Mutations in a minibinder designed against a Nocardia acyl carrier protein

The target was an acyl carrier protein from Nocardia.

Target sequence: HPVDPEPTPPGTATPEPLIATIRRIVAATVGIPAESIPPTADFNDLGLSSLLAIELRRALETRLSIAISTAELFRHPTVAALGAALSDRVAAVDSEEAS

Starting binder sequence: RRFRFNLEALERLGKLLDRGDAEELSTAFRDVVRAFDFDDDDDDDDEDEIIEALDRFLSLAYRYLAKTSDISDEELDRLFDALLA

The predicted pose of the binder on its target:
Amino acid sequence: HPVDPEPTPPGTATPEPLIATIRRIVAATVGIPAESIPPTADFNDLGLSSLLAIELRRALETRLSIAISTAELFRHPTVAALGAALSDRVAAVDSEEAS
Amino acid sequence: RRFRFNLEALERLGKLLDRGDAEELSTAFRDVVRAFDFDDDDDDDDEDEIIEALDRFLSLAYRYLAKTSDISDEELDRLFDALLA
């Protein structure tokens, strides 16, 4: 039984949905549960190799519909830092027609 | 470990390395080529060795080639995407 329509959505002003999305994709790429990934954990400490970083970049580009470089993952090596770095870019694409 | 080696991309990469004066990177490249040759045997004799050689090479390539200004971050991503496709 699905619940009746309309759970009350909270007012969200931060990039928490982006953070959760990035965390889930990182988890899938590395092969660990998303709950094991604090937003401040360094990707190297999670086992993200350079090969897996390329796969993570591809998955993020596909999910978020933005262009991402692998070097950005090295510069922003946590879920929180990457989310902050991508936040404006994701918002700009969502505001414009995604094409 | 979803990768497929593109031999033409490997040869293009070898030419870039020769221009770049990167002996450590060239050594890592040779290790990848040698590991790739063993991968042709169908069975996984040294699967971990192949992955480690590739990972070491990719790490050095992103650091070195992106800094030499011979290739941009985007071109480097495209090259490695082709290599792994």

All structures and changes in binding described here were computed, and none was measured.

The first design carried Asp81Tyr, which was predicted to be deleterious. Asp81, in the binder's fourth helix, had formed salt bridges with target Arg57 and Arg58, and the mutant could not be placed reliably on the target. A bulky, uncharged ring was probably a poor substitute for a carboxylate beside two arginines.

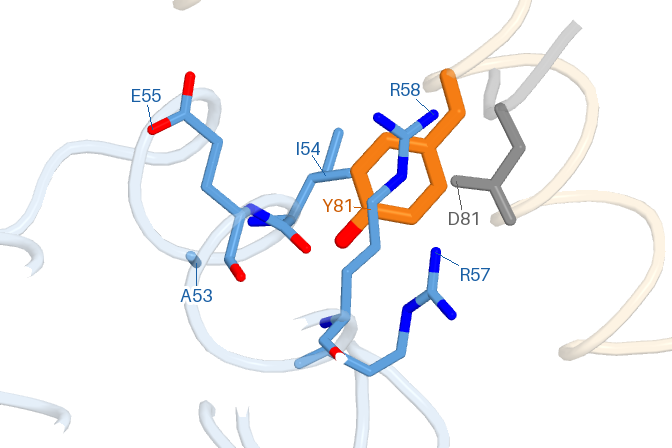
Asp81Tyr laid onto the earlier pose near target Arg57 and Arg58, with the old side chain in gray, the new one in orange and target residues in blue. Throughout, dashed lines are the polar contacts of just the one model drawn; the text goes by what most predictions agree on, which may be fewer bonds.

Tyr62Leu, Asp77Thr and Phe80Asp together lowered predicted affinity and left the binding mode uncertain. Tyr62, in the third helix, had hydrogen-bonded to target Thr70 and packed against Thr70 and Phe74. In the fourth helix, Asp77 had formed a salt bridge with target Arg57 and hydrogen bonds to the side chain and backbone of Thr70, while Phe80 grazed target Ile54. The loss could not be assigned to any one mutation.

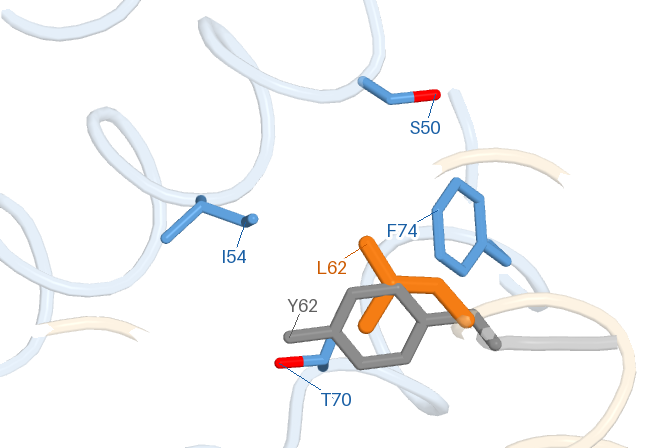
Tyr62Leu with target Ser50, Ile54, Thr70 and Phe74.

Asp77Gln alone was predicted to be harmful, and no dependable complex emerged. Glutamine can still form hydrogen bonds, but it is longer and neutral. The result suggested that bridging target Arg57 and Thr70 depended on the charge of aspartate, its short reach, or both.

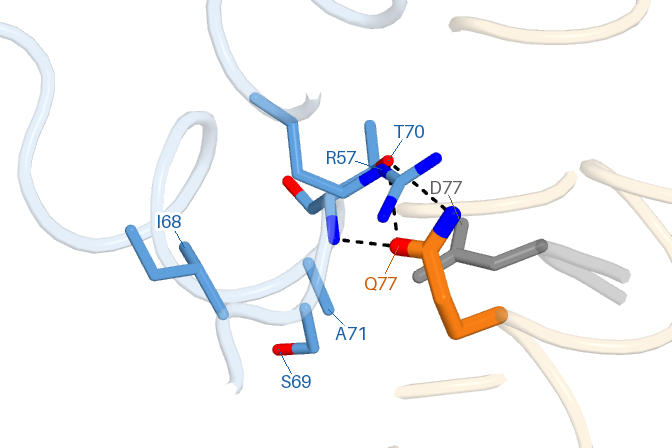
Asp77Gln with target Arg57, Ser69 and Thr70.

With Asp77Lys, Asp81Glu and Leu84Ile, the modelled interface deteriorated and the binder's position became unclear. Lysine put a positive charge where Asp77 had paired with target Arg57, a plausible source of repulsion. The other two mutations were conservative, retaining the acid at position 81 and a nonpolar group at position 84, but their separate effects were unknown.

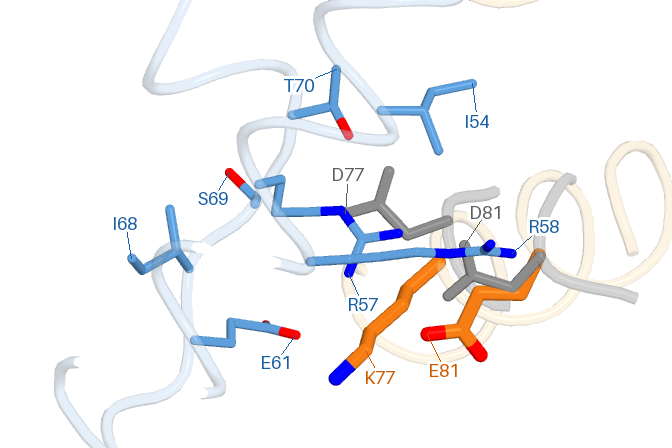
Asp77Lys and Asp81Glu laid onto the earlier pose near target Arg57, Arg58 and Thr70.

Leu84Asn was predicted to be deleterious. Leu84, in the binder's C-terminal loop, had packed against target Leu51, and the mutant had no well-defined binding mode. A polar amide was probably ill suited to covering this hydrophobic side chain.

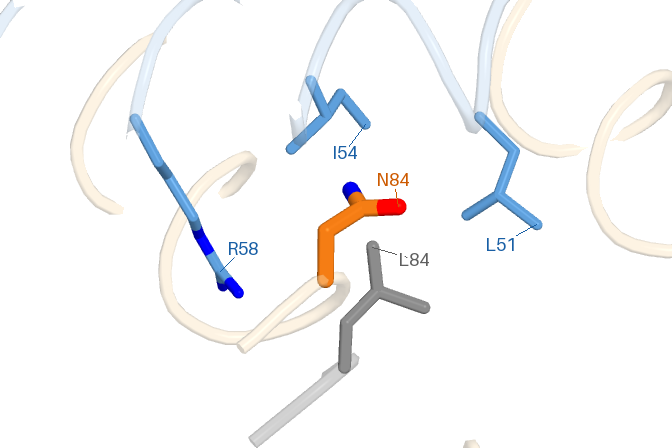
Leu84Asn laid onto the earlier pose near target Leu51, Ile54 and Arg58.

A design combining Phe3Tyr, Phe38Ala and Tyr62Met was predicted to be roughly neutral. In the N-terminal loop, where Phe3 had made no consistent contact, Tyr3 packed against target Leu51 and Glu55 and hydrogen-bonded to Glu55. Met62 gave up the hydrogen bond to target Thr70 but packed against Ser50, Ile54, Thr70 and Phe74, and binder Phe80 settled against Ile54. Position 38, in the second helix, stayed out of the interface. Gains and losses may have cancelled, and the starting sequence remained the working design.

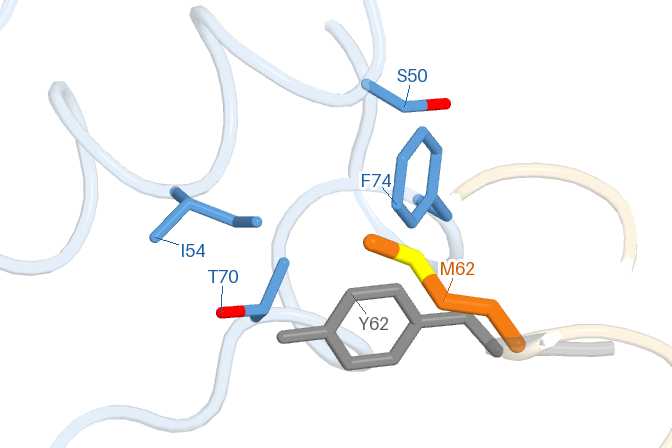
Tyr62Met with target Ser50, Ile54, Thr70 and Phe74.

Asp31Thr, Leu58Ile and Leu83Ile together raised predicted affinity. Positions 31 and 83, in the second and fourth helices, made no lasting target contact before or after. In the third helix, Ile58 packed against target Ser50, Leu51 and Ile54, as leucine had, and binder Phe80 gained packing against Ile54. A subtle repacking may have helped, although the contacts did not show which mutation mattered. This became the working design.

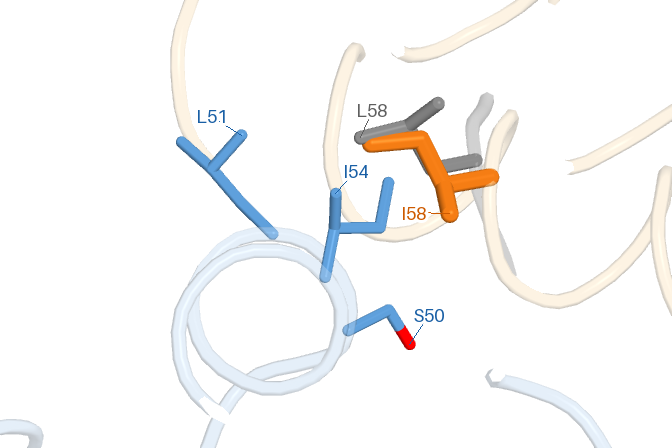
Leu58Ile with target Ser50, Leu51 and Ile54.

Predicted affinity was lower with Ser59Arg, Tyr62Phe and Phe80Met, and the complex could not be modelled with confidence. In the working design, Ser59 of the third helix lightly touched target Ser50, Tyr62 packed against Ile54, Thr70 and Phe74, and Phe80 packed against Ile54. A long, cationic arginine may have fitted poorly beside Ser50, but losing the ring at position 80 or the hydroxyl at position 62 could also have contributed.

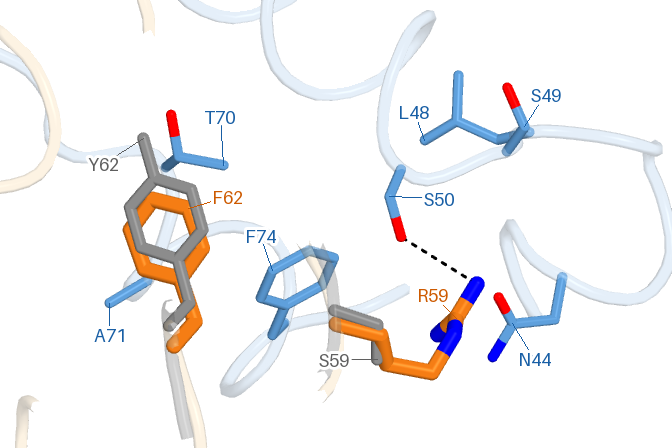
Tyr62Phe and Ser59Arg with target Ser49, Ser50, Thr70 and Phe74.

The single mutation Phe80Leu was predicted to be harmful. Leucine did not maintain the contact that phenylalanine had made with target Ile54, and binder Leu84 lost its packing there too. New contacts from binder Asp55, Tyr62 and Asp73 to target Ser50, Ala71 and Ser69, respectively, did not compensate. The larger aromatic side chain appeared better able to cover Ile54.

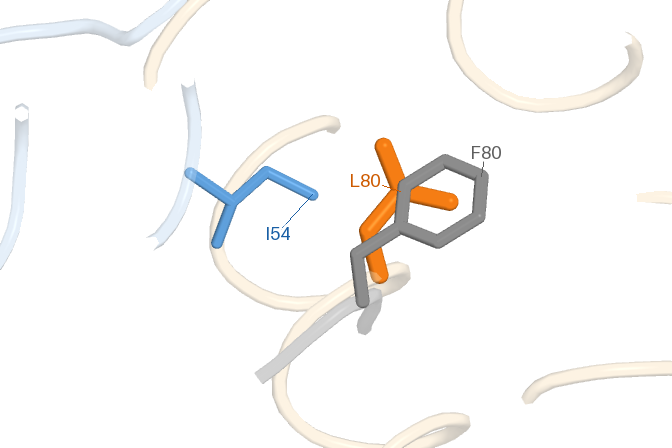
Phe80Leu with target Ile54.

Leu54Phe, Asp77Gln and Asp81Gln were predicted to be strongly deleterious in combination, and yielded no credible complex. The two glutamines removed the charges that had paired with target Arg57 and Arg58, which probably accounted for much of the loss. The added bulk at binder position 54, where leucine had packed against target Leu51 from the third helix, was not tested separately.

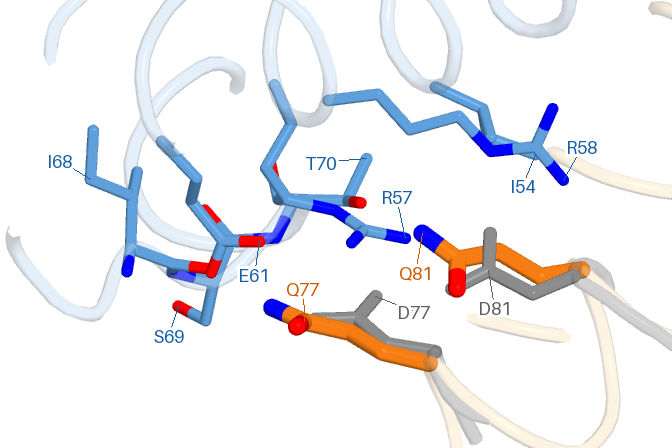
Asp81Gln and Asp77Gln laid onto the earlier pose near target Arg57, Arg58 and Thr70.

With Ile58Ala, Tyr62Lys and Asp81Val, the modelled interface deteriorated sharply, leaving no reliable placement. Alanine shortened a side chain that had packed against target Ser50, Leu51 and Ile54. Lysine brought a charge to the largely nonpolar surface around target Phe74, and valine could not form salt bridges with Arg57 and Arg58. Any of these could have been costly.

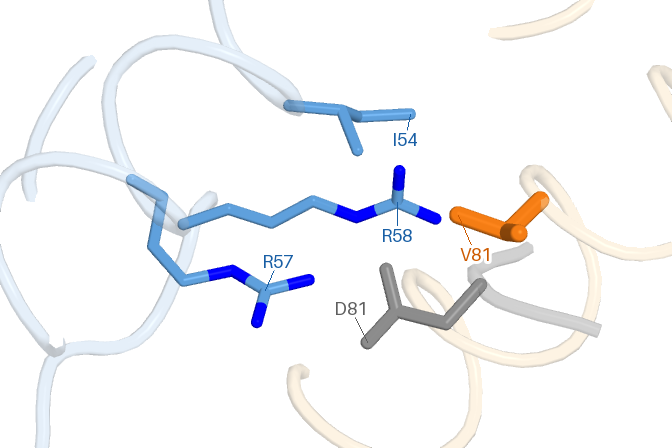
Asp81Val laid onto the earlier pose near target Ile54, Arg57 and Arg58.

Asp55Ser, Tyr62Pro and Asp77Trp gave a much lower predicted affinity and an unresolved binding mode. Asp55, in the third helix, had accepted hydrogen bonds from the backbone of target Ser50 and Leu51, an arrangement typical of an acid capping the start of a helix. Serine may have been too short for this role. Proline risked distorting the binder's third helix, and tryptophan could not reproduce the pairing of Asp77 with target Arg57.

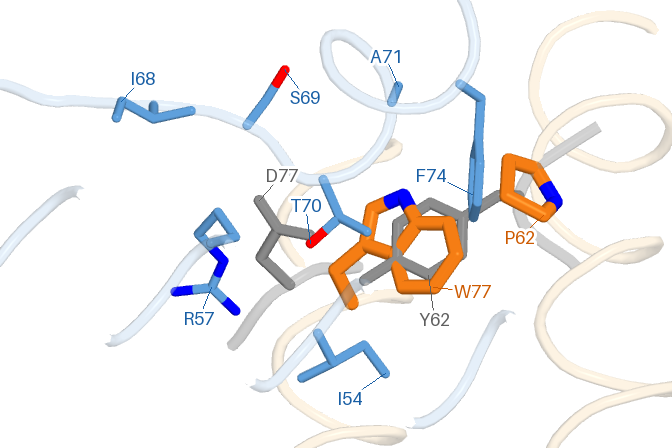
Asp77Trp and Tyr62Pro laid onto the earlier pose near target Arg57, Thr70 and Phe74.

The modelled interface improved with Ser59Asp, Tyr62Met and Ala66Met, all in the third helix. Asp59 hydrogen-bonded to target Ser50, which serine had only brushed. Met62 kept the packing against target Thr70 and Phe74, and Met66 reached Ala71 and Phe74, where alanine had made no stable contact. Elsewhere, binder Arg2 gained a salt bridge with target Glu55, Asp55 packed against Leu51 and Asp73 hydrogen-bonded to Ser69, while Ile58 loosened from Ser50 and Ile54. Two flexible methionines plausibly covered the Phe74 patch more fully, although no mutation was isolated. All three were carried into the working design.

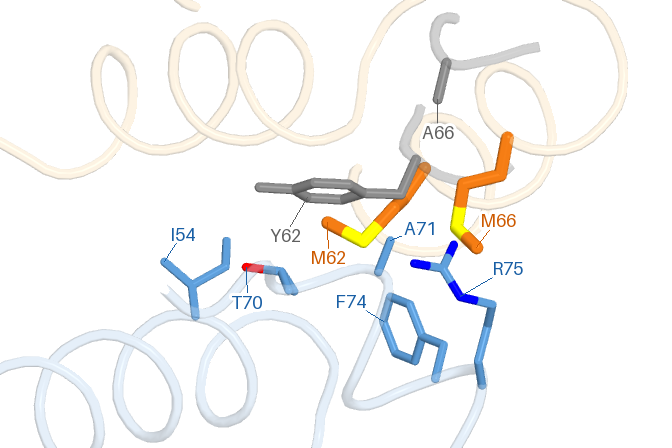
Tyr62Met and Ala66Met with target Thr70, Ala71 and Phe74.

Leu84Val was predicted to be beneficial. Valine retained the packing against target Leu51 and the backbone hydrogen bond to Arg58, but no longer packed against Ile54, and binder Asp55 lost a contact with target Ser49. These changes did not explain the gain. Taken with the asparagine result, it suggested that this position preferred a nonpolar side chain, which did not have to be large. Val84 joined the working design.

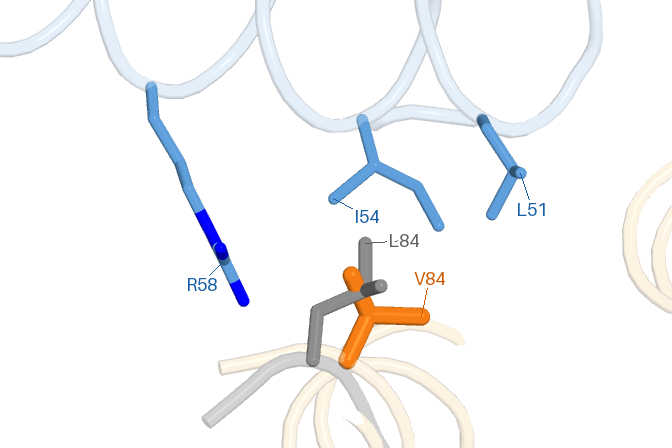
Leu84Val with target Leu51, Ile54 and Arg58.

Ile58Asn, Asp77Pro and Phe80Gln were together predicted to be very harmful, and the binder found no convincing position. Ile58 and Phe80 by then touched the target only lightly, but both mutations put polar groups near target Ile54. Proline removed the bonds from Asp77 to target Arg57 and Thr70 and may also have disrupted the fourth helix.

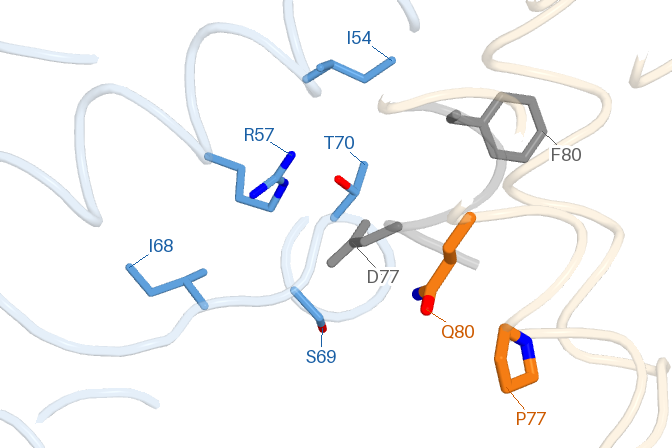
Asp77Pro and Phe80Gln laid onto the earlier pose near target Ile54, Arg57 and Thr70.

Ile51Arg lowered predicted affinity. From the binder's third helix, arginine packed against target Leu51, which isoleucine had only skimmed. However, binder Arg2 lost its hydrogen bond to the backbone of target Thr29, and Phe3 lost its packing against Leu52. The long, charged side chain may have displaced the N-terminal loop, and the mutation was not retained.

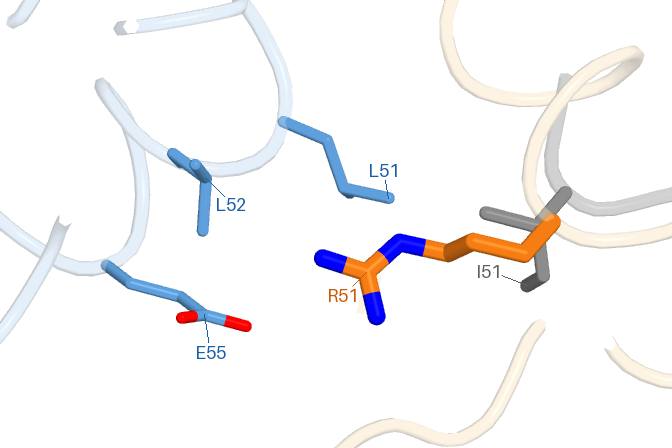
Ile51Arg with target Leu51, Leu52 and Glu55.

The best design overall carried Asp31Thr, Leu58Ile, Ser59Asp, Tyr62Met, Ala66Met, Leu83Ile and Leu84Val. Its interface was modelled with confidence, and its predicted affinity was far higher than that of the starting design.

Final binder sequence: RRFRFNLEALERLGKLLDRGDAEELSTAFRTVVRAFDFDDDDDDDDEDEIIEALDRFIDLAMRYLMKTSDISDEELDRLFDAIVA

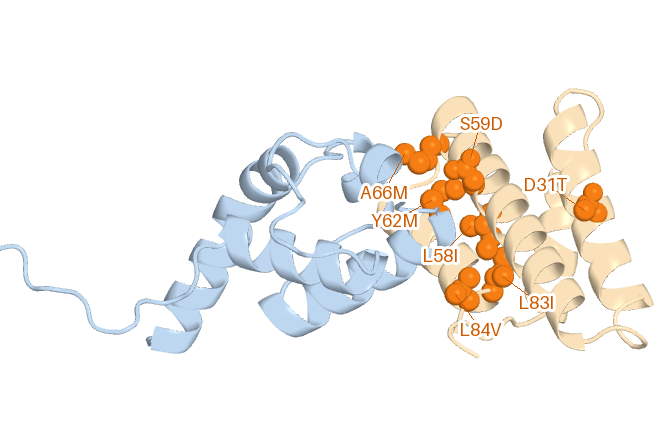
The final complex, with the target in pale blue, the binder in pale orange and side chains that differ from the start as orange spheres.

Overall, the predictions favored a binder that met the target's basic residues with acids and covered its exposed nonpolar patches. Binder Asp77 bridged target Arg57 and Thr70, and Asp81 paired with Arg57 and Arg58. Every design that replaced either was predicted to bind less well. In the final model, binder Asp73 also engaged target Ser69 and Arg75, Asp59 hydrogen-bonded to Ser50, and Arg2 paired with Glu55.

Around target Thr70, Ala71 and Phe74, the predictions favored flexible nonpolar side chains, with methionines at binder positions 62 and 66 introduced alongside Asp59. Near target Leu51 and Ile54, they favored valine at position 84 and phenylalanine over leucine at position 80, with binder Phe3, Phe5 and Asp55 also resting against Leu51. They argued against removing the charge at position 77 or 81, placing a polar amide at position 84 or introducing arginine at position 51, and, less conclusively, against proline in the contact helices.